A binder for this site on Paenibacillus DNA polymerase IV 2 had to satisfy two kinds of chemistry at once. Helices and strands presented nonpolar side chains, which favor burial away from water, while neighboring loops exposed charges and backbone groups, which need polar partners. All structures and binding outcomes described here came from computational prediction, not from experiment.

Target sequence: MSKQRVIFLADCQSFYASVEKATHPEYRNRPLVVAGDPARRSGIVLAACPLAKKYGITTAERLGEAMNKCPDLVVVRPRMQEYIKVSLQITGNSTVFYEPG

Starting binder, a 67-residue miniprotein: SMVEAAFSAIYEMVENSPVSKFAKILRKFNSLIMSVLKNRPSSAGLAARLSQRIVDRMQEKADEEDQ

The two are predicted to dock like this:
Amino acid sequence: MSKQRVIFLADCQSFYASVEKATHPEYRNRPLVVAGDPARRSGIVLAACPLAKKYGITTAERLGEAMNKCPDLVVVRPRMQEYIKVSLQITGNSTVFYEPG
Amino acid sequence: SMVEAAFSAIYEMVENSPVSKFAKILRKFNSLIMSVLKNRPSSAGLAARLSQRIVDRMQEKADEEDQ
């Protein structure tokens, strides 16, 4: 139990990025981050795939810093509904996911 | 609800903290999401909506601090 919780917590920072790479095969071999406002250097990195992490990119850093480290970086907007939906499927709790309101 | 109250607390941390504190807030945010999915999966849709609002607000604050 506690090992699985630690694994999930440690994986969250790459998990959102992994969902994006799984649903977009064109990103499979590209360094990718999930960040708010991909058009601005002020973007906040929410998640980085393992390839992006090899460039030293971390969560909460500004997108401008991340792009300086990795000029080929793919940047996508956060889709929290999708990530939570996929997480429920992985954990076997996919039976109730309400549409917004 | 308890889920709404927990996410509201994270939102208040975002409102009351500089962007330099967002790394710590994101760890609490991710832990809360995992807790809801494990312990209250019927609230996952609510958690999804509330978590999206929080990440959007983090980005708004980051934009405001830059310009």

The binder met the target through its second and third helices. Each mutant was made from, and compared with, the best design so far, called the incumbent.

## Mutant 1: positions 31 and 41

The replacements were Ser31→Gly + Pro41→His. Ser31, in helix 2, had no steady target contact, and Pro41, in the following loop, grazed target Val96. The mutant was predicted to bind far worse, and no reliable pose emerged. Glycine destabilizes helices and proline stiffens loops, so either change may have loosened the binder.

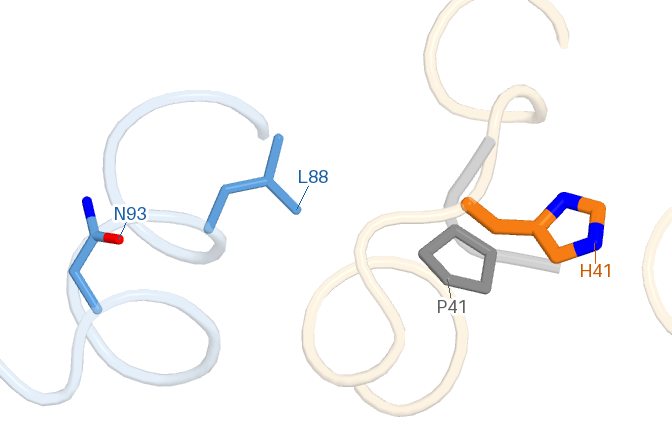
Pro41→His near target Leu88 and Asn93, with the old side chain gray, the new one orange and target residues blue. Dashes in these pictures mark polar contacts in a single prediction; the discussion ignores those that don't recur across predictions.

## Mutant 2: positions 30 and 44

In Asn30→Val + Ala44→Leu, the asparagine had packed on target Cys12 and hydrogen-bonded to target Tyr16, while the alanine, in helix 3, had touched target Leu88. The predicted effect was negative. Leu44 added contact with target Ile84, but Val30 kept only Cys12. The lost hydrogen bond may have outweighed the extra packing.

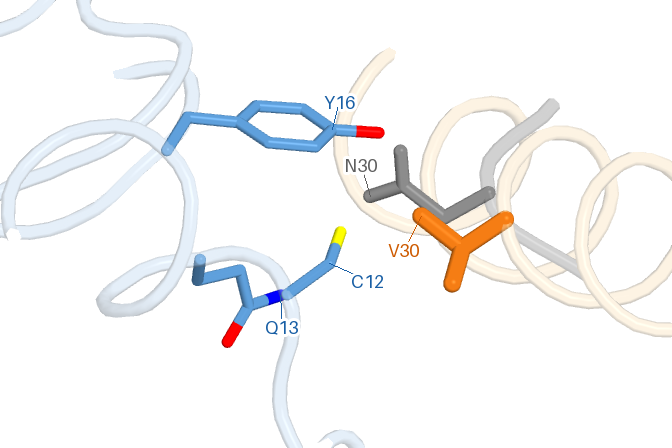
Asn30→Val with target Cys12, Gln13 and Tyr16.

## Mutant 3: positions 34 and 59

Met34→Leu + Gln59→Ser altered both contact helices. Met34 had rested on target Phe8; Gln59 had lain against target Gly36, Asp37 and Gly43, hydrogen-bonding to the backbone of Ser42 and Ile44. Predicted binding was far worse, with no dependable pose. Serine was probably too short to reach that backbone, although Leu34 may have contributed.

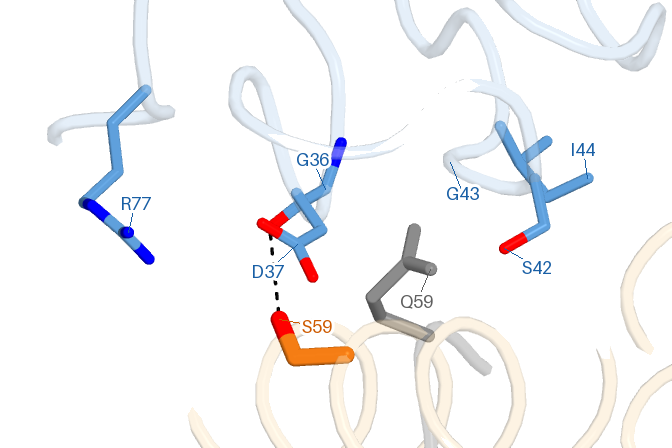
Gln59→Ser with target Gly36, Asp37, Ser42, Gly43, Ile44 and Arg77.

## Mutant 4: positions 41 and 48

Pro41→Tyr + Ala48→Phe introduced aromatic rings. Pro41 had brushed target Val96, and Ala48, in helix 3, had sat against target Gln81, Ile84 and Phe97. The predicted effect was strongly negative, and the complex could not be modelled confidently. A ring plausibly overfilled the alanine's space, though the loop had also lost its proline.

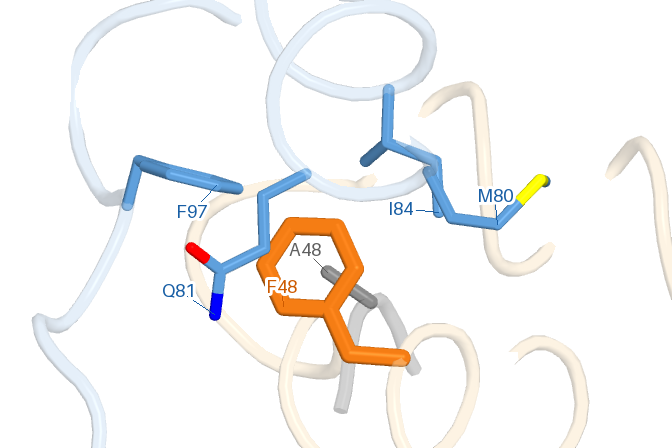
Ala48→Phe, overlaid on the incumbent's pose, with target Met80, Gln81, Ile84 and Phe97.

## Mutant 5: positions 24 and 31

Lys24→Arg + Ser31→Ala changed helix 2 residues that lacked steady target contacts. This mutant was predicted to bind better and became the incumbent.

Neither new residue engaged the target. Elsewhere, binder Asp63 moved away from the like-charged target Asp37 and formed a salt bridge with target Arg40, while binder Gln59 lost its contacts with Asp37 and Ser42. Alanine favors helices more than serine or glycine does, so a steadier helix was a possible cause, but Arg24 could equally have mattered.

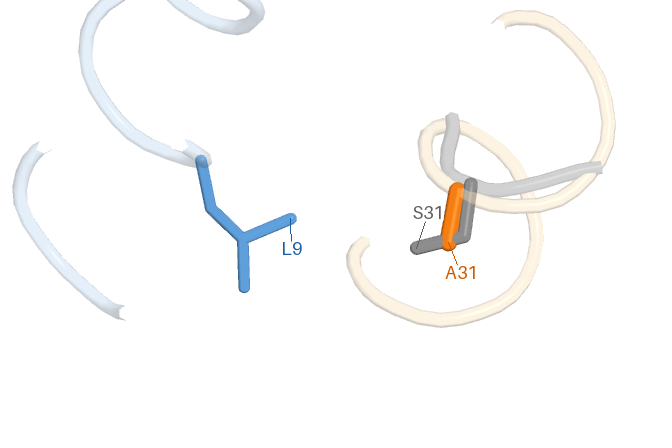
Ser31→Ala with target Leu9.

## Mutant 6: positions 47 and 63

Ala47→Val + Asp63→Pro fell within helix 3. Ala47 had grazed target Ile84, and Asp63 had paired with target Arg40 and hydrogen-bonded to Ser42. The mutant was predicted to bind much worse and had no trustworthy pose. Proline could supply neither polar interaction, and both new residues suit helices poorly.

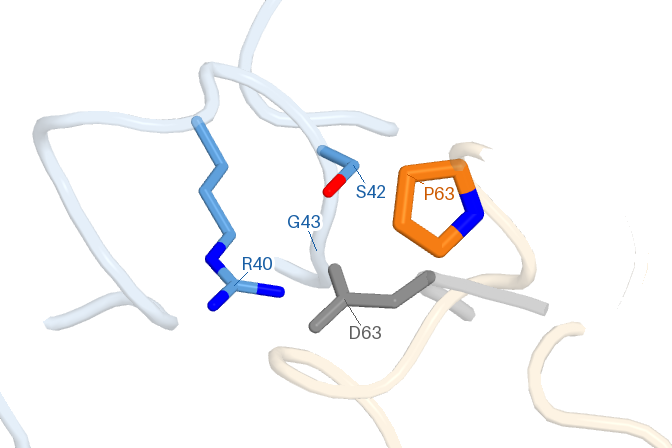
Asp63→Pro, overlaid on the incumbent's pose, with target Arg40, Ser42 and Gly43.

## Mutant 7: positions 47 and 51

In Ala47→Pro + Ser51→Leu, the alanine had lightly touched target Ile84 and the serine had packed against target Met80. A large negative effect was predicted, with no reliable pose. Proline may have distorted helix 3, or leucine may have been too bulky beside Met80.

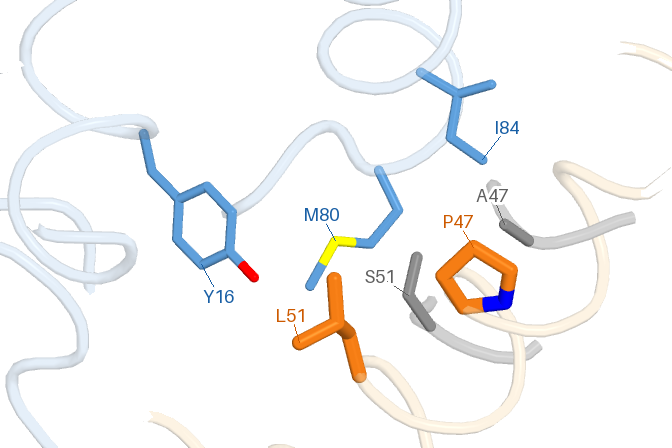
Ser51→Leu + Ala47→Pro with target Tyr16, Met80 and Ile84.

## Mutant 8: positions 44 and 59

Ala44→Val + Gln59→Lys replaced the alanine touching target Leu88 and the glutamine that packed on target Gly36 and Ile44 and bonded to the latter's backbone. Predicted binding was far worse, and the pose was uncertain. Lysine may have been a poor substitute for a neutral amide against backbone, while valine may have weakened the helix.

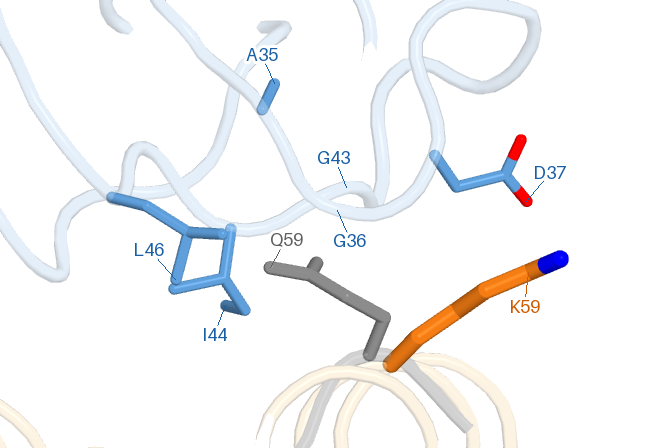
Gln59→Lys with target Ala35, Gly36, Asp37, Gly43, Ile44 and Leu46.

## Mutant 9: positions 29 and 66

The replacements were Phe29→Tyr + Asp66→Ala. Phe29, in helix 2, had packed on target Met80, and Asp66, near the binder's end, on target Ser42. The predicted effect was neutral, so the incumbent stayed. Tyr29 retained Met80, whereas Ala66 only grazed target Ser42 and Arg62. The preserved ring apparently sufficed, and the acid seemed dispensable.

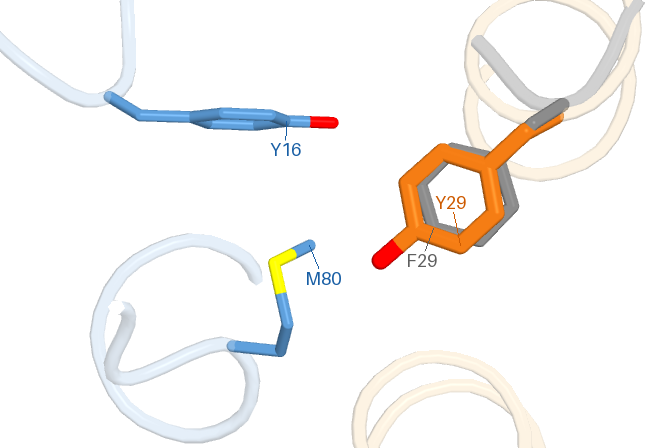
Phe29→Tyr with target Tyr16 and Met80.

## Mutant 10: positions 29 and 41

Phe29→Trp + Pro41→Phe enlarged residues that, in the incumbent, touched target Met80 and Asn93, respectively. The mutant was predicted to bind far worse. Trp29 scarcely reached Met80, Phe41 only brushed target Leu88, and binder Ile33 and Ala48 lost target Ile84. The larger ring or the altered loop may have unseated the helices.

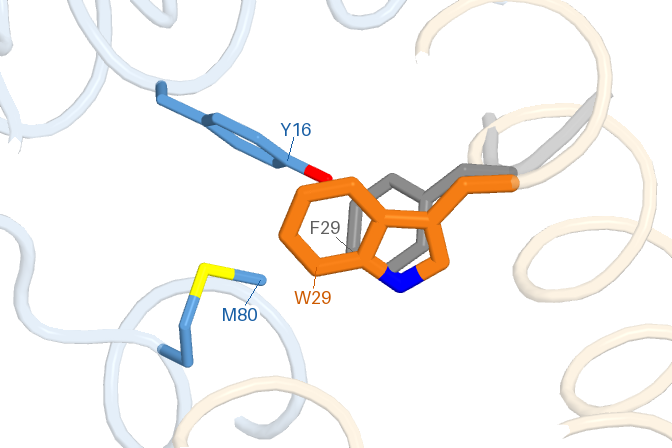
Phe29→Trp with target Tyr16 and Met80.

## Mutant 11: positions 48 and 52

Ala48→Glu + Gln52→Lys put charges into helix 3. Ala48 had touched target Gln81 and Ile84; Gln52 had packed on target Met80 and hydrogen-bonded to the backbone of Pro78 and Met80. The predicted effect was strongly negative. Glu48 bonded to the backbone of Gln81, but Lys52 made no steady contact, and helix 2 lost packing on target Met80, Ile84 and Leu88. One new bond apparently could not offset these losses.

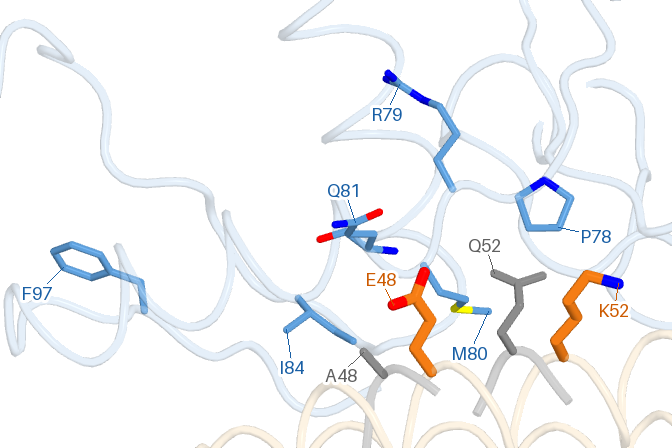
Ala48→Glu + Gln52→Lys with target Pro78, Arg79, Met80, Gln81, Ile84 and Phe97.

## Mutant 12: positions 26 and 55

In Leu26→Ala + Val55→Ile, the leucine, in helix 2, had covered target Leu46 and Ala60, and the valine, in helix 3, target Leu46, Pro78 and Met80. Much worse binding was predicted. Ile55 kept the valine's partners, whereas Ala26 had no steady contact, making lost nonpolar burial at position 26 the likelier cause.

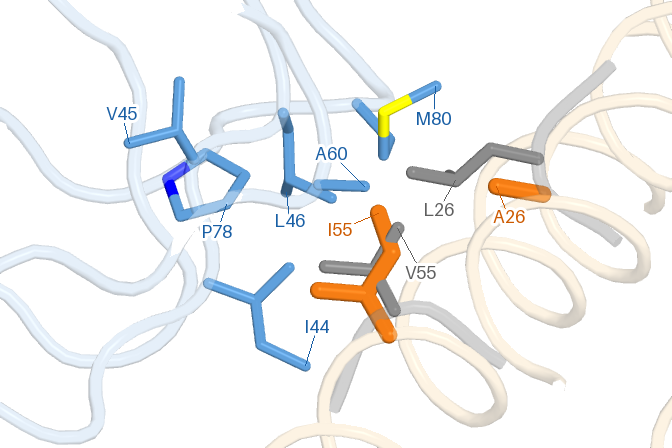
Val55→Ile + Leu26→Ala with target Ile44, Val45, Leu46, Ala60, Pro78 and Met80.

## Mutant 13: positions 42 and 51

Ser42→Thr + Ser51→Phe replaced a loop serine grazing target Val96 and the helical serine against target Met80. The mutant was predicted to bind far worse. Thr42 made no steady contact. Phe51 reached target Tyr16, Pro78 and Met80, but binder Phe29, Ile33 and Leu37 lost packing contacts, suggesting that the ring wedged helix 2 away.

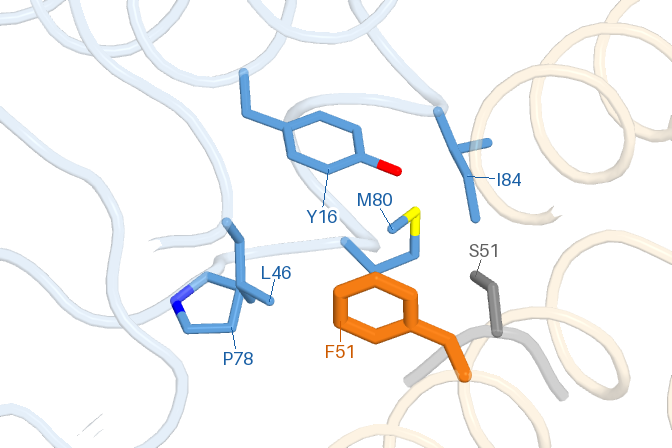
Ser51→Phe with target Tyr16, Leu46, Pro78, Met80 and Ile84.

## Mutant 14: positions 26 and 48

Leu26→Met + Ala48→Gln lengthened the side chains facing target Leu46 and Ala60, and target Gln81 and Ile84, respectively. The predicted effect was large and negative. Both kept their partners, yet binder Ala44 left target Leu88, Ser51 left target Met80, and Gln52 lost its bond to the Met80 backbone. Extra bulk at position 48 may have lifted helix 3, consistent with the phenylalanine and glutamate mutants.

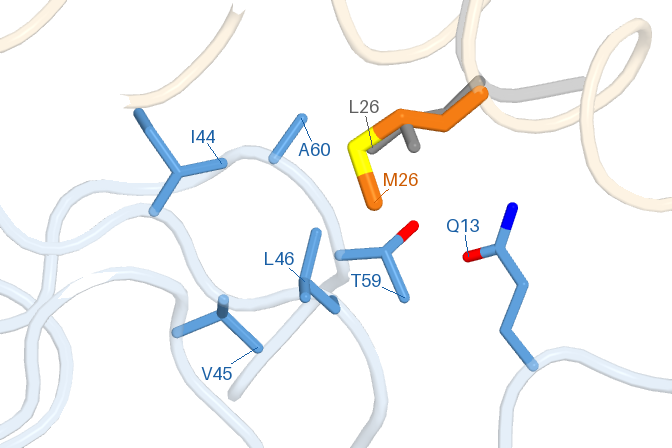
Leu26→Met with target Gln13, Ile44, Val45, Leu46, Thr59 and Ala60.

## Mutant 15: positions 55 and 66

In Val55→Phe + Asp66→Glu, the valine had contacted target Leu46, Pro78 and Met80, and the aspartate target Ser42. Predicted binding was about the same, and the incumbent was retained. Phe55 added target Tyr16, and Glu66 formed a salt bridge with target Arg62. Binder Leu26, Phe29 and Ala44 lost some packing, however, so gains and losses may have cancelled.

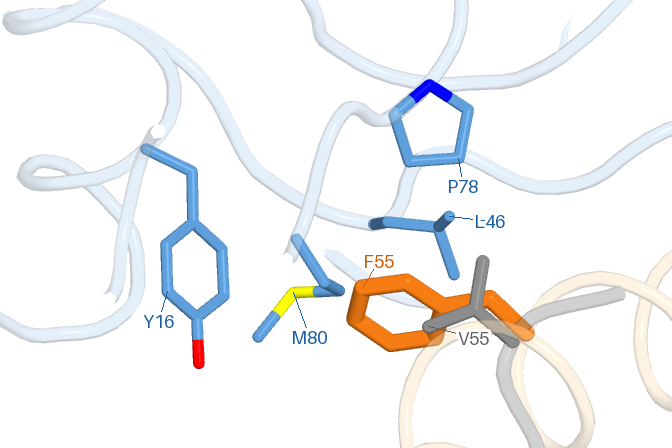
Val55→Phe with target Tyr16, Leu46, Pro78 and Met80.

## Mutant 16: positions 45 and 59

Gly45→Ser + Gln59→Glu altered a helix 3 glycine grazing target Phe97 and the glutamine bonded to the backbone of target Ile44. The mutant was predicted to bind worse. Ser45 packed on Phe97 and bonded to the backbone of target Tyr98, while Glu59 exchanged Ile44 for the backbone of target Asp37. Glutamate lacks the amide's hydrogen-bond donor, which may explain the decline.

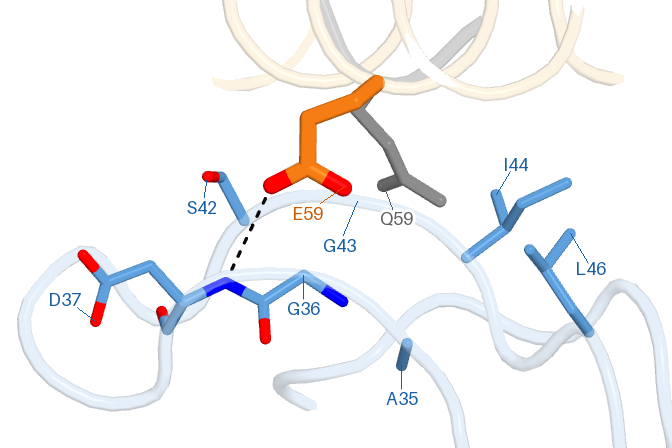
Gln59→Glu with target Ala35, Gly36, Asp37, Ser42, Gly43, Ile44 and Leu46.

## Mutant 17: positions 6 and 11

Ala6→Glu + Tyr11→Leu changed helix 1, where neither residue had steadily touched the target. The predicted effect was positive, and this mutant became the incumbent. The new residues also stayed clear of the target, and only binder Asp63 gained packing, on target Ser42. The contacts did not explain the improvement, which may have arisen within the binder's fold.

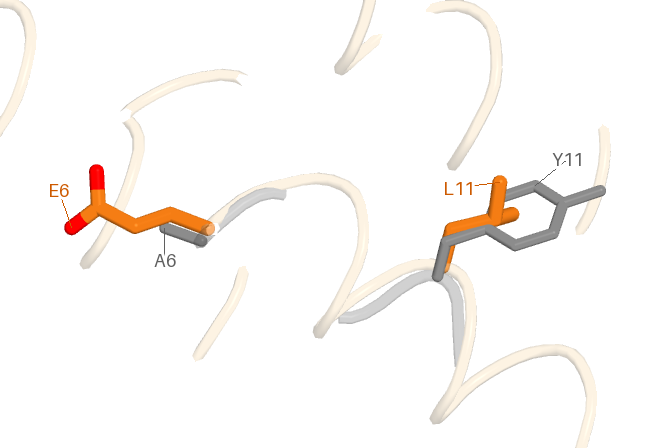
Ala6→Glu + Tyr11→Leu, with no target residue near enough to be drawn.

## Mutant 18: positions 47 and 55

In Ala47→Trp + Val55→Gln, the alanine had brushed target Ile84 and the valine had packed on target Leu46, Pro78 and Met80. The mutant was predicted to bind far worse. Gln55 kept those neighbors and Trp47 made no steady contact, but the pose shifted, separating binder Phe29 and Ile33 from target Met80 and Ile84. A polar amide in a nonpolar patch, or tryptophan's bulk, could have been responsible.

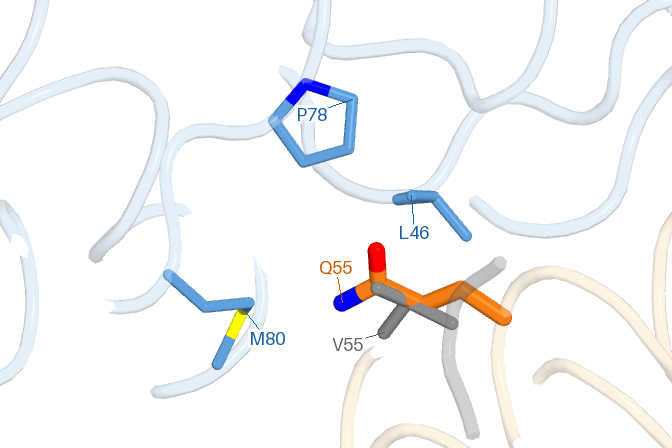
Val55→Gln with target Leu46, Pro78 and Met80.

## The resulting design

The best design was mutant 17, carrying Ala6→Glu + Tyr11→Leu + Lys24→Arg + Ser31→Ala. Its interface was modelled confidently, and it was predicted to bind far better than the starting binder, although none of these residues steadily touched the target.

Final sequence: SMVEAEFSAILEMVENSPVSKFARILRKFNALIMSVLKNRPSSAGLAARLSQRIVDRMQEKADEEDQ

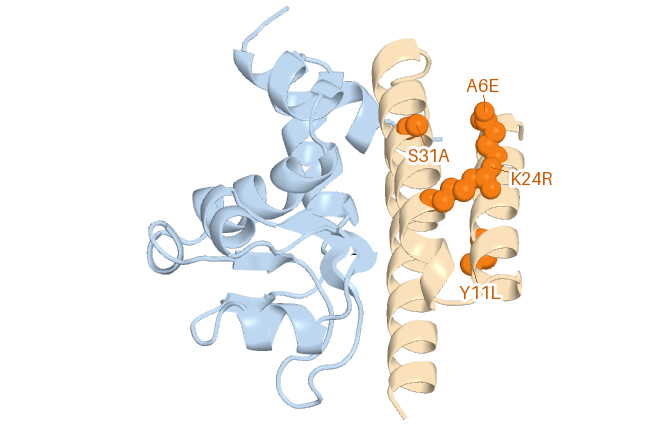
The final complex, with the target pale blue, the binder pale orange and side chains that differ from the start as orange spheres.

Because replacements came in pairs, preferences at individual positions remained inferences. The predictions favored a nonpolar face built from binder Leu26, Phe29, Ile33, Met34, Leu37 and Val55, covering target Leu9, Cys12, Leu46, Ala60, Pro78, Met80, Ile84 and Leu88. Tyrosine at 29 and phenylalanine at 55 appeared tolerable. Small residues were favored at binder positions 44, 47, 48 and 51, where helix 3 approached the target helix bearing Met80 to Leu88.

For polar contacts, the predictions favored neutral amides: binder Asn30 for target Tyr16, Gln52 for the backbone of target Pro78 and Met80, and Gln59 for that of target Ile44. Binder Asp63 complemented target Arg40 and Ser42, and Glu65 and Asp66 paired with target Arg62, though the acid at 66 seemed optional. They disfavored shrinking Leu26, replacing those amides or the loop's Pro41, putting proline into helix 3, and enlarging its small residues to reach more of the target.